An arginine on a loop of the bacterial arsenic resistance regulator ArsR stood out at the binding site, surrounded by a loop and a helix of the starting 93-residue minibinder. Nearby, binder helices 4 and 5 lay against a helical patch of the target.

Target sequence: MKKQEAVSMFDALASELRLDIVKLLVRFGEDGLVAGEIGSQLNIPPTNLSFHLKALAHSGLIYAEQEGRFQRYRANTSALMGLVDYLMEECCAQQTKLKTNACEPSRQKL

Starting binder: LRLLERFLRRFSPRDRRRIRRRFRRREGRRLLRSPRFRRYLDRNEDEFLRAAEDAFEVQFNPDDLDDLDDEEIEQIVRLFEDTLEYFRRLARR

Co-folded model of the target and the binder:
């Protein structure tokens, strides 16, 4: 992952609503959700939701697939894990010298 | 409403009638009883349509709109109403 890609993803995550959307889609995994379901569960009006879904999709944190006449959204878990790995890459390189739990693979619970 | 007819242009004549009929029975029609709000929408017509169309394109595949079912009609009407409510809040500022 490049620094420029990581910055783009963090910019997209810098919103309470966009964080909620990403976490919701992570929870639904491979099933994903159509936009109407996302809005209903998070109580986000469609006009506001469209702006947030476009921002998240542009960053690569979520993606849409056409499902008949609807668009179904899923979290890009590989991108999310790549972002975590990008932040932690130097911490794990020094793990033999550090006596902390910061480098433990807690992200397996994602 | 001129805005509704512009929004409906992408649908078949049958589905336009179904959407129009459903909208007229709902709370969204009540929002348009305000002359001040109607004038606000007239001054902001392009902005409104851009927002409604963006919300539509995020939710639906624009290339697969034949023979909408009742649930899909409901979703489209709700989308248009939520855009009206969004602009009503802007108009009150």
């Amino acid at each position: 992952m490049k620094k420029q890609e990581a910055v783009s993803m963090f910019d997209a995550l810098a919103s309470e609503l966009r964080l909620d959307i990403v976490k919701l889609l992570v929870r639904f995994g491979e099933d994903g959700l159509v936009a109407g379901e996302i809005g209903s569960q998070l109580n986000i009006p469609p006009t506001n939701l469209s702006f947030h879904l476009k921002a998240l999709a542009h960053s690569g944190l979520i993606y849409a697939e056409q499902e008949g006449r609807f668009q179904r959204y899923r979290a890009n878990t590989s991108a999310l894990m790549g972002l975590v790995d990008y932040l932690m890459e130097e911490c794990c390189a020094q793990q033999t010298k550090l006596k902390t739990n910061a480098c433990e693979p807690s992200r397996q619970k994602l | 409403l001129r805005l509704l007819e512009r929004f409906l242009r992408r649908f078949s004549p049958r589905d336009r009638r179904r959407i129009r009929r459903r909208f007229r029975r709902r709370e969204g029609r009540r929002l348009l009883r305000s002359p001040r709000f109607r004038r606000y929408l007239d001054r902001n017509e392009d902005e409104f349509l851009r927002a409604a169309e963006d919300a539509f394109e995020v939710q639906f595949n624009p290339d697969d709109l034949d023979d909408l079912d009742d649930e899909e009609i409901e979703q489209i009407v709700r989308l248009f109403e939520d855009t009206l409510e969004y602009f009503r809040r802007l108009a009150r500022r």

All structures and binding effects described here were computed, and none was measured. In each round a script made one swap in the parent sequence, the best design up to that point.

## Round 1: F60A

Binder F60, in the loop after helix 4, rested against target R69 and F70. With alanine there, the modelled interface deteriorated sharply, and no reliable binding arrangement emerged. The ring probably supplied packing that a methyl group could not replace, and F60 stayed.

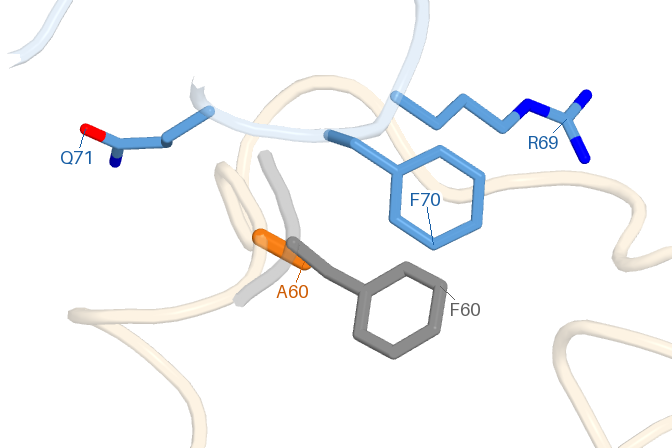
F60A beside target R69, F70 and Q71, with the old side chain gray, the new one orange and target residues blue. The close-ups each come from a single predicted structure, whose polar contacts are dashed; a bond that most other predictions lack is treated as absent in the text.

## Round 2: V58D

On binder helix 4, V58 nestled among target S50, L53, K54 and Y73, its backbone hydrogen-bonded to Y73. Aspartate was predicted to impair binding severely and was dropped. The binder could not be placed with confidence, plausibly because burying a charge against leucine and tyrosine is costly.

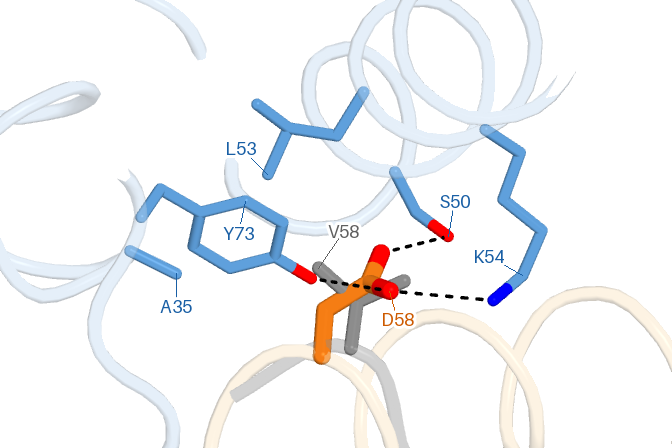
V58D among target S50, L53, K54 and Y73.

## Round 3: N61L

The binder's loop residue N61 hydrogen-bonded to target Q66 and the G68 backbone, while its own backbone paired with that of R69. Leucine made the modelled interaction far weaker, with no dependable pose, so N61 remained. Although similar in size, leucine lacks the amide that likely secured this loop.

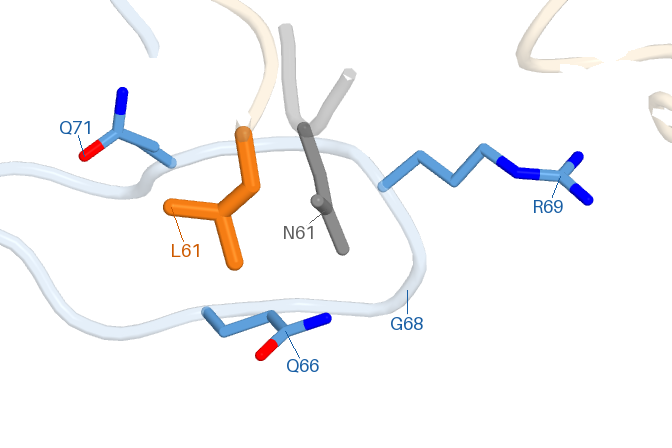
N61L near target Q66, G68 and R69.

## Round 4: E57D

E57, on binder helix 4, only grazed target Q71. The shorter aspartate was predicted to improve binding, and E57D entered the parent sequence. D57 remained just as peripheral, but binder D82 gained hydrogen bonds to the side chain and backbone of target T47. The benefit may have been indirect, as the local contacts did not explain it.

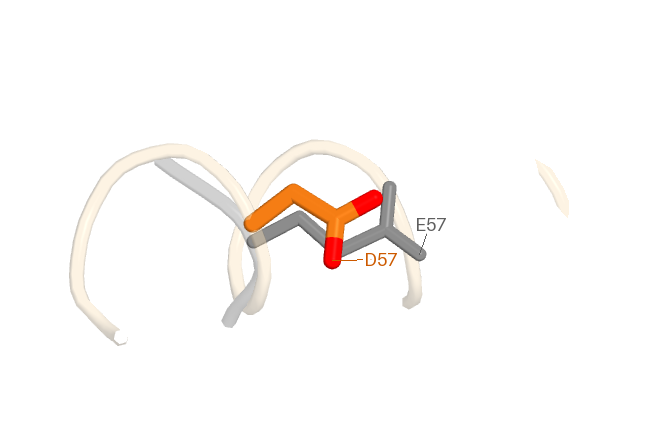
E57D, with no target residue close enough to be drawn.

## Round 5: V58D

V58D was repeated with D57 in place, removing the valine that touched target S50, L53, K54 and Y73. Again the modelled interface deteriorated badly, leaving no trustworthy arrangement, and valine was kept. The nearby target lysine apparently could not compensate for stripping water from a carboxylate.

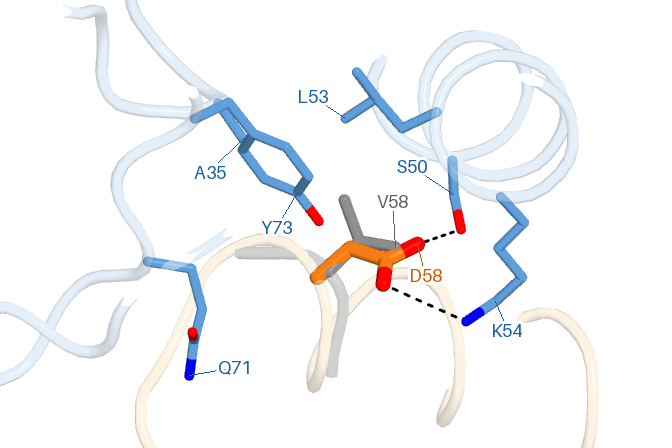
V58D with target S50, L53, K54, Q71 and Y73.

## Round 6: N61V

Valine replaced binder N61, the hydrogen-bonding partner of target Q66, G68 and R69. The swap was predicted to diminish binding greatly and was discarded. No convincing pose formed, probably because valine, like leucine, offers no side-chain hydrogen bonds.

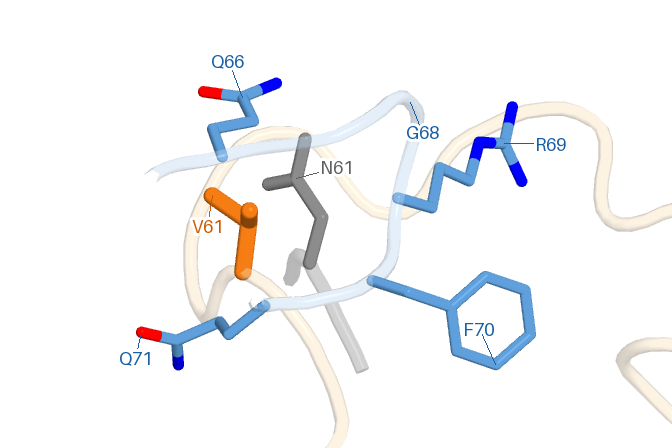
V61 from the N61V swap, beside target Q66, G68 and R69.

## Round 7: N61F

The same binder asparagine, lying against target Q66 and R69, became phenylalanine. The modelled interaction got much weaker and its geometry uncertain, so the parent sequence stood. Nonpolar side chains of three different shapes had now fared alike, suggesting a need for asparagine's polar amide or its backbone preferences.

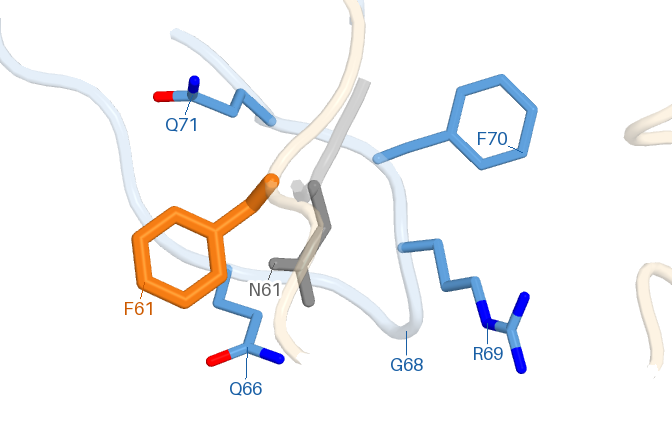
N61F near target Q66, G68, R69 and F70.

## Round 8: V58L

Leucine added a carbon at binder V58, between target S50, L53, K54 and Y73. It was predicted to impair binding heavily and was set aside. With no reliable complex to inspect, crowding was the likely cause: hydrophobic character alone did not seem sufficient.

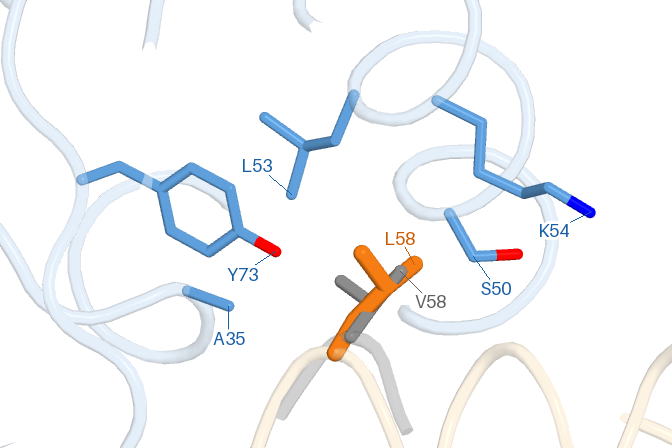
V58L among target A35, S50, L53, K54 and Y73.

## Round 9: D82S

D82, on binder helix 5, touched target P46 and hydrogen-bonded to the backbone and side chain of T47. The modelled interface improved with serine, and D82S was carried forward. S82 preserved those contacts, while binder L79 gained packing against P46 and binder T83 against T47. A smaller hydrogen-bonding group may have let the helix settle closer.

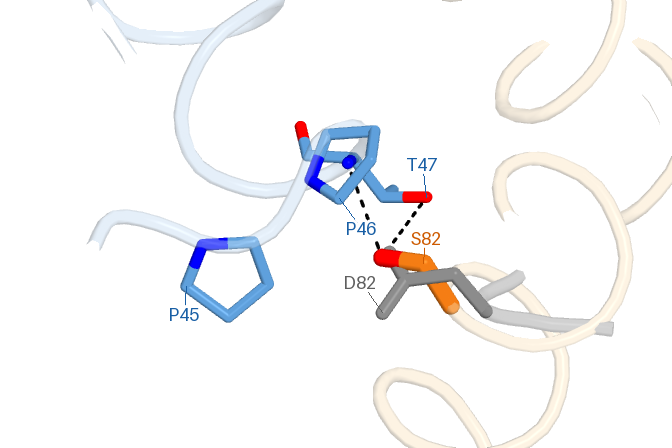
D82S beside target P45, P46 and T47.

## Round 10: T83E

Neighbouring binder T83 both touched and hydrogen-bonded to target T47. Glutamate made the modelled interaction far weaker and was rejected. The binder's placement became uncertain, perhaps because a long, charged side chain could not fit where a compact hydroxyl-bearing one had sat.

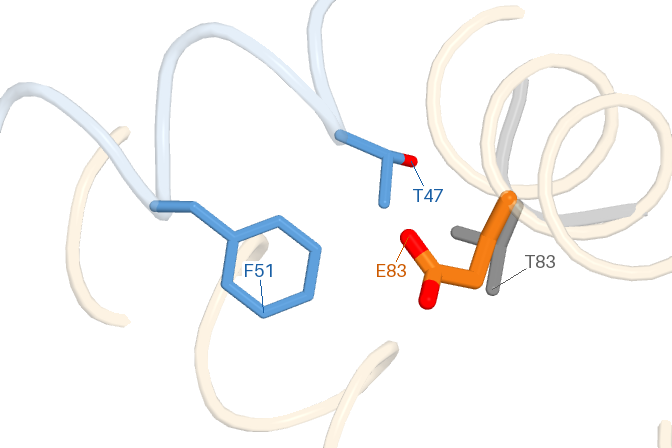
T83E overlaid on the parent's pose, with target T47 and F51.

## Round 11: S82L

Leucine replaced binder S82, which lay against target P46 and hydrogen-bonded to T47. The modelled interface deteriorated steeply, with no credible pose, and serine stayed. Aspartate and serine could both bond to T47, whereas leucine presumably lost that ability while adding bulk.

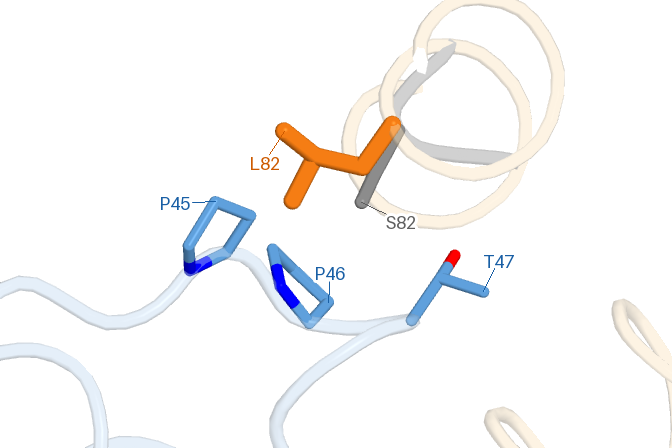
S82L overlaid on the parent's pose, with target P45, P46 and T47.

## Round 12: V58D

V58D came up again, now in the E57D/D82S binder, where valine still met target S50, L53, K54 and Y73. It was predicted to diminish binding drastically and was not kept. No dependable arrangement appeared, suggesting that gains on helix 5 could not offset a charge in this pocket.

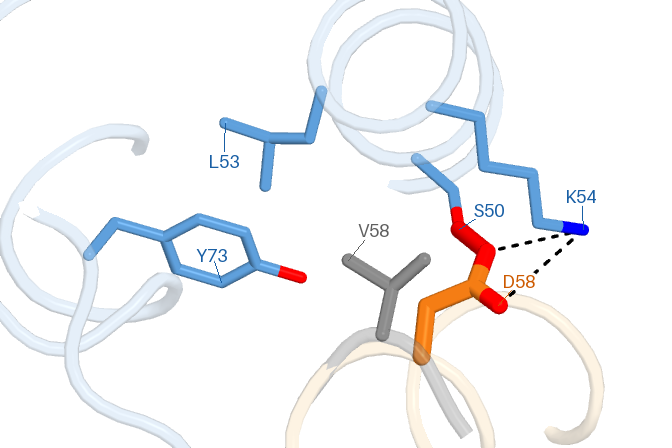
V58D surrounded by target S50, L53, K54 and Y73.

## Round 13: Y86V

Farther along binder helix 5, Y86 leaned on target T47 and F51. The modelled interaction got weaker with valine, so tyrosine remained. V86 reached T47 but not F51, and binder V58 lost its packing against target Y73. Binder A55 gained contacts with target T47 and S50, and binder Q59 with the P46 backbone, but these apparently could not replace the aromatic packing.

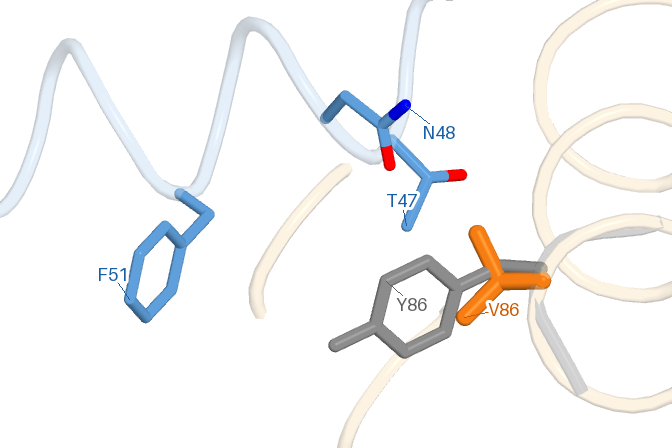
Y86V near target T47, N48 and F51.

## Round 14: Q59Y

Q59, at the end of binder helix 4, touched target A35 and made a backbone-to-backbone hydrogen bond with Q71. Tyrosine was predicted to boost binding and joined the parent sequence. Y59 kept those contacts and extended to target G36 and P46, while binder Y86 picked up target N48. The broad ring probably covered this surface of small residues more fully.

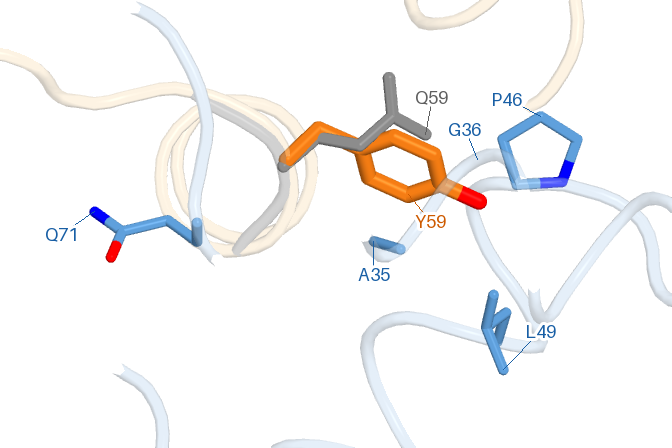
Q59Y with target A35, G36, P46, L49 and Q71.

## Round 15: L68W

In the binder loop, L68 flanked target R69. Tryptophan left the modelled interface about the same and was not adopted. W68 also lay against R69, but binder F60 lost its contact with that arginine, so one ring may simply have displaced another.

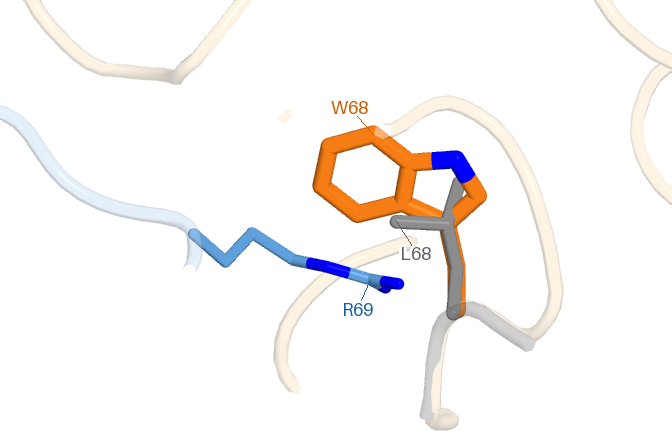
L68W beside target R69.

## Round 16: A55T

A55, on binder helix 4, only brushed target T47 and S50. With threonine the modelled interaction got stronger, and A55T was retained. T55 fitted against target P46, T47 and S50 and hydrogen-bonded to T47. It likely filled a small gap while matching the hydroxyl groups around it.

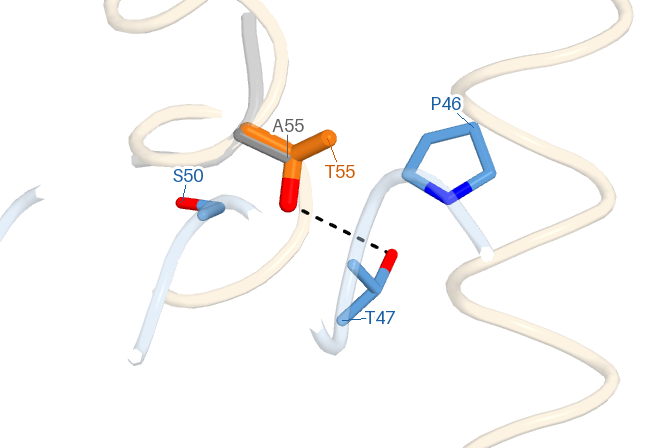
A55T among target P46, T47 and S50.

## Round 17: D69S

The binder's loop residue D69 had only marginal contact with the target's R69. Serine left predicted binding essentially unchanged, and the parent sequence kept aspartate. S69 was similarly remote, suggesting that the charge here contributed little.

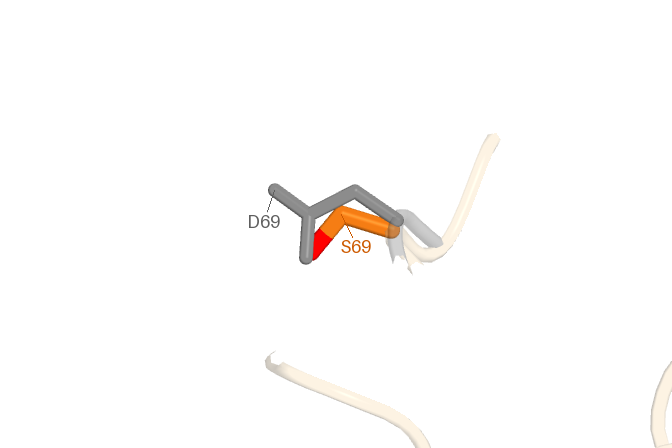
D69S, with no target residue within drawing range.

## Round 18: L79I

L79, on binder helix 5, rested on target P46. The modelled interaction held roughly steady with isoleucine, which was not taken up. I79 merely skimmed target P46 and T47. Binder T55 traded its T47 contacts for a hydrogen bond to target S50, and binder E72 gained packing against target F70, so gains and losses may have cancelled.

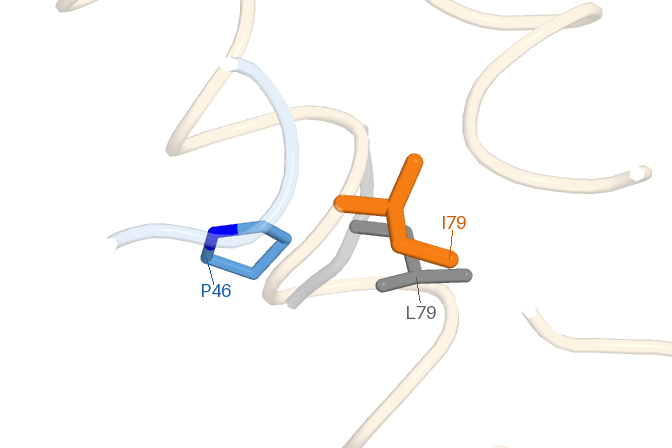
L79I beside target P46.

## Round 19: V58I

Isoleucine added a methyl group to binder V58, amid target S50, L53, K54 and Y73. The swap was predicted to impair binding, and valine stayed. I58 kept the backbone bond to Y73 and most of the packing but lost K54, while binder Y59 lost a contact with target L49. Even with valine's branching preserved, the extra bulk seemed to disturb the fit.

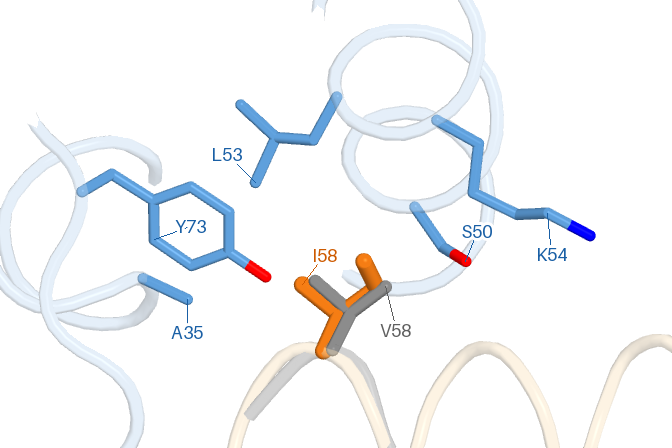
V58I among target A35, S50, L53, K54 and Y73.

## The design and the site

The best design carried A55T/E57D/Q59Y/D82S. Its interface was modelled with confidence, and together the swaps were predicted to improve binding greatly over the start.

Final binder: LRLLERFLRRFSPRDRRRIRRRFRRREGRRLLRSPRFRRYLDRNEDEFLRAAEDTFDVYFNPDDLDDLDDEEIEQIVRLFESTLEYFRRLARR

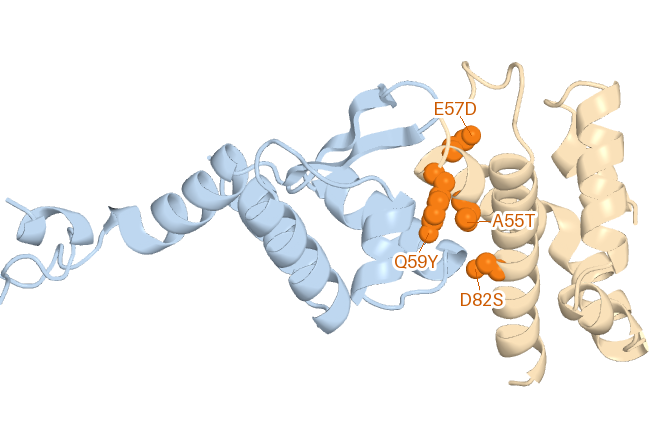
The whole final complex, with the target pale blue, the binder pale orange and the side chains changed from the start as orange spheres.

Around target R69, the predictions favored a binder loop with an aromatic F60 and a hydrogen-bonding N61. Binder D64 and E72 formed salt bridges to that arginine, though neither was varied. On helix 4, they favored a compact valine at 58 against target L53 and Y73, a threonine at 55 beside T47 and S50, and a tyrosine at 59 spanning A35, G36, P46 and L49. On helix 5, they favored small hydroxyl side chains at 82 and 83 to bond with target T47, and an aromatic at 86 to reach F51.

Binder positions 68, 69 and 79 tolerated the swaps tried without gain, while aspartate was preferred at the peripheral position 57. The predictions argued against a negative charge or added bulk at 58, nonpolar residues at 61, small replacements for the rings at 60 and 86, and large side chains such as leucine at 82 or glutamate at 83.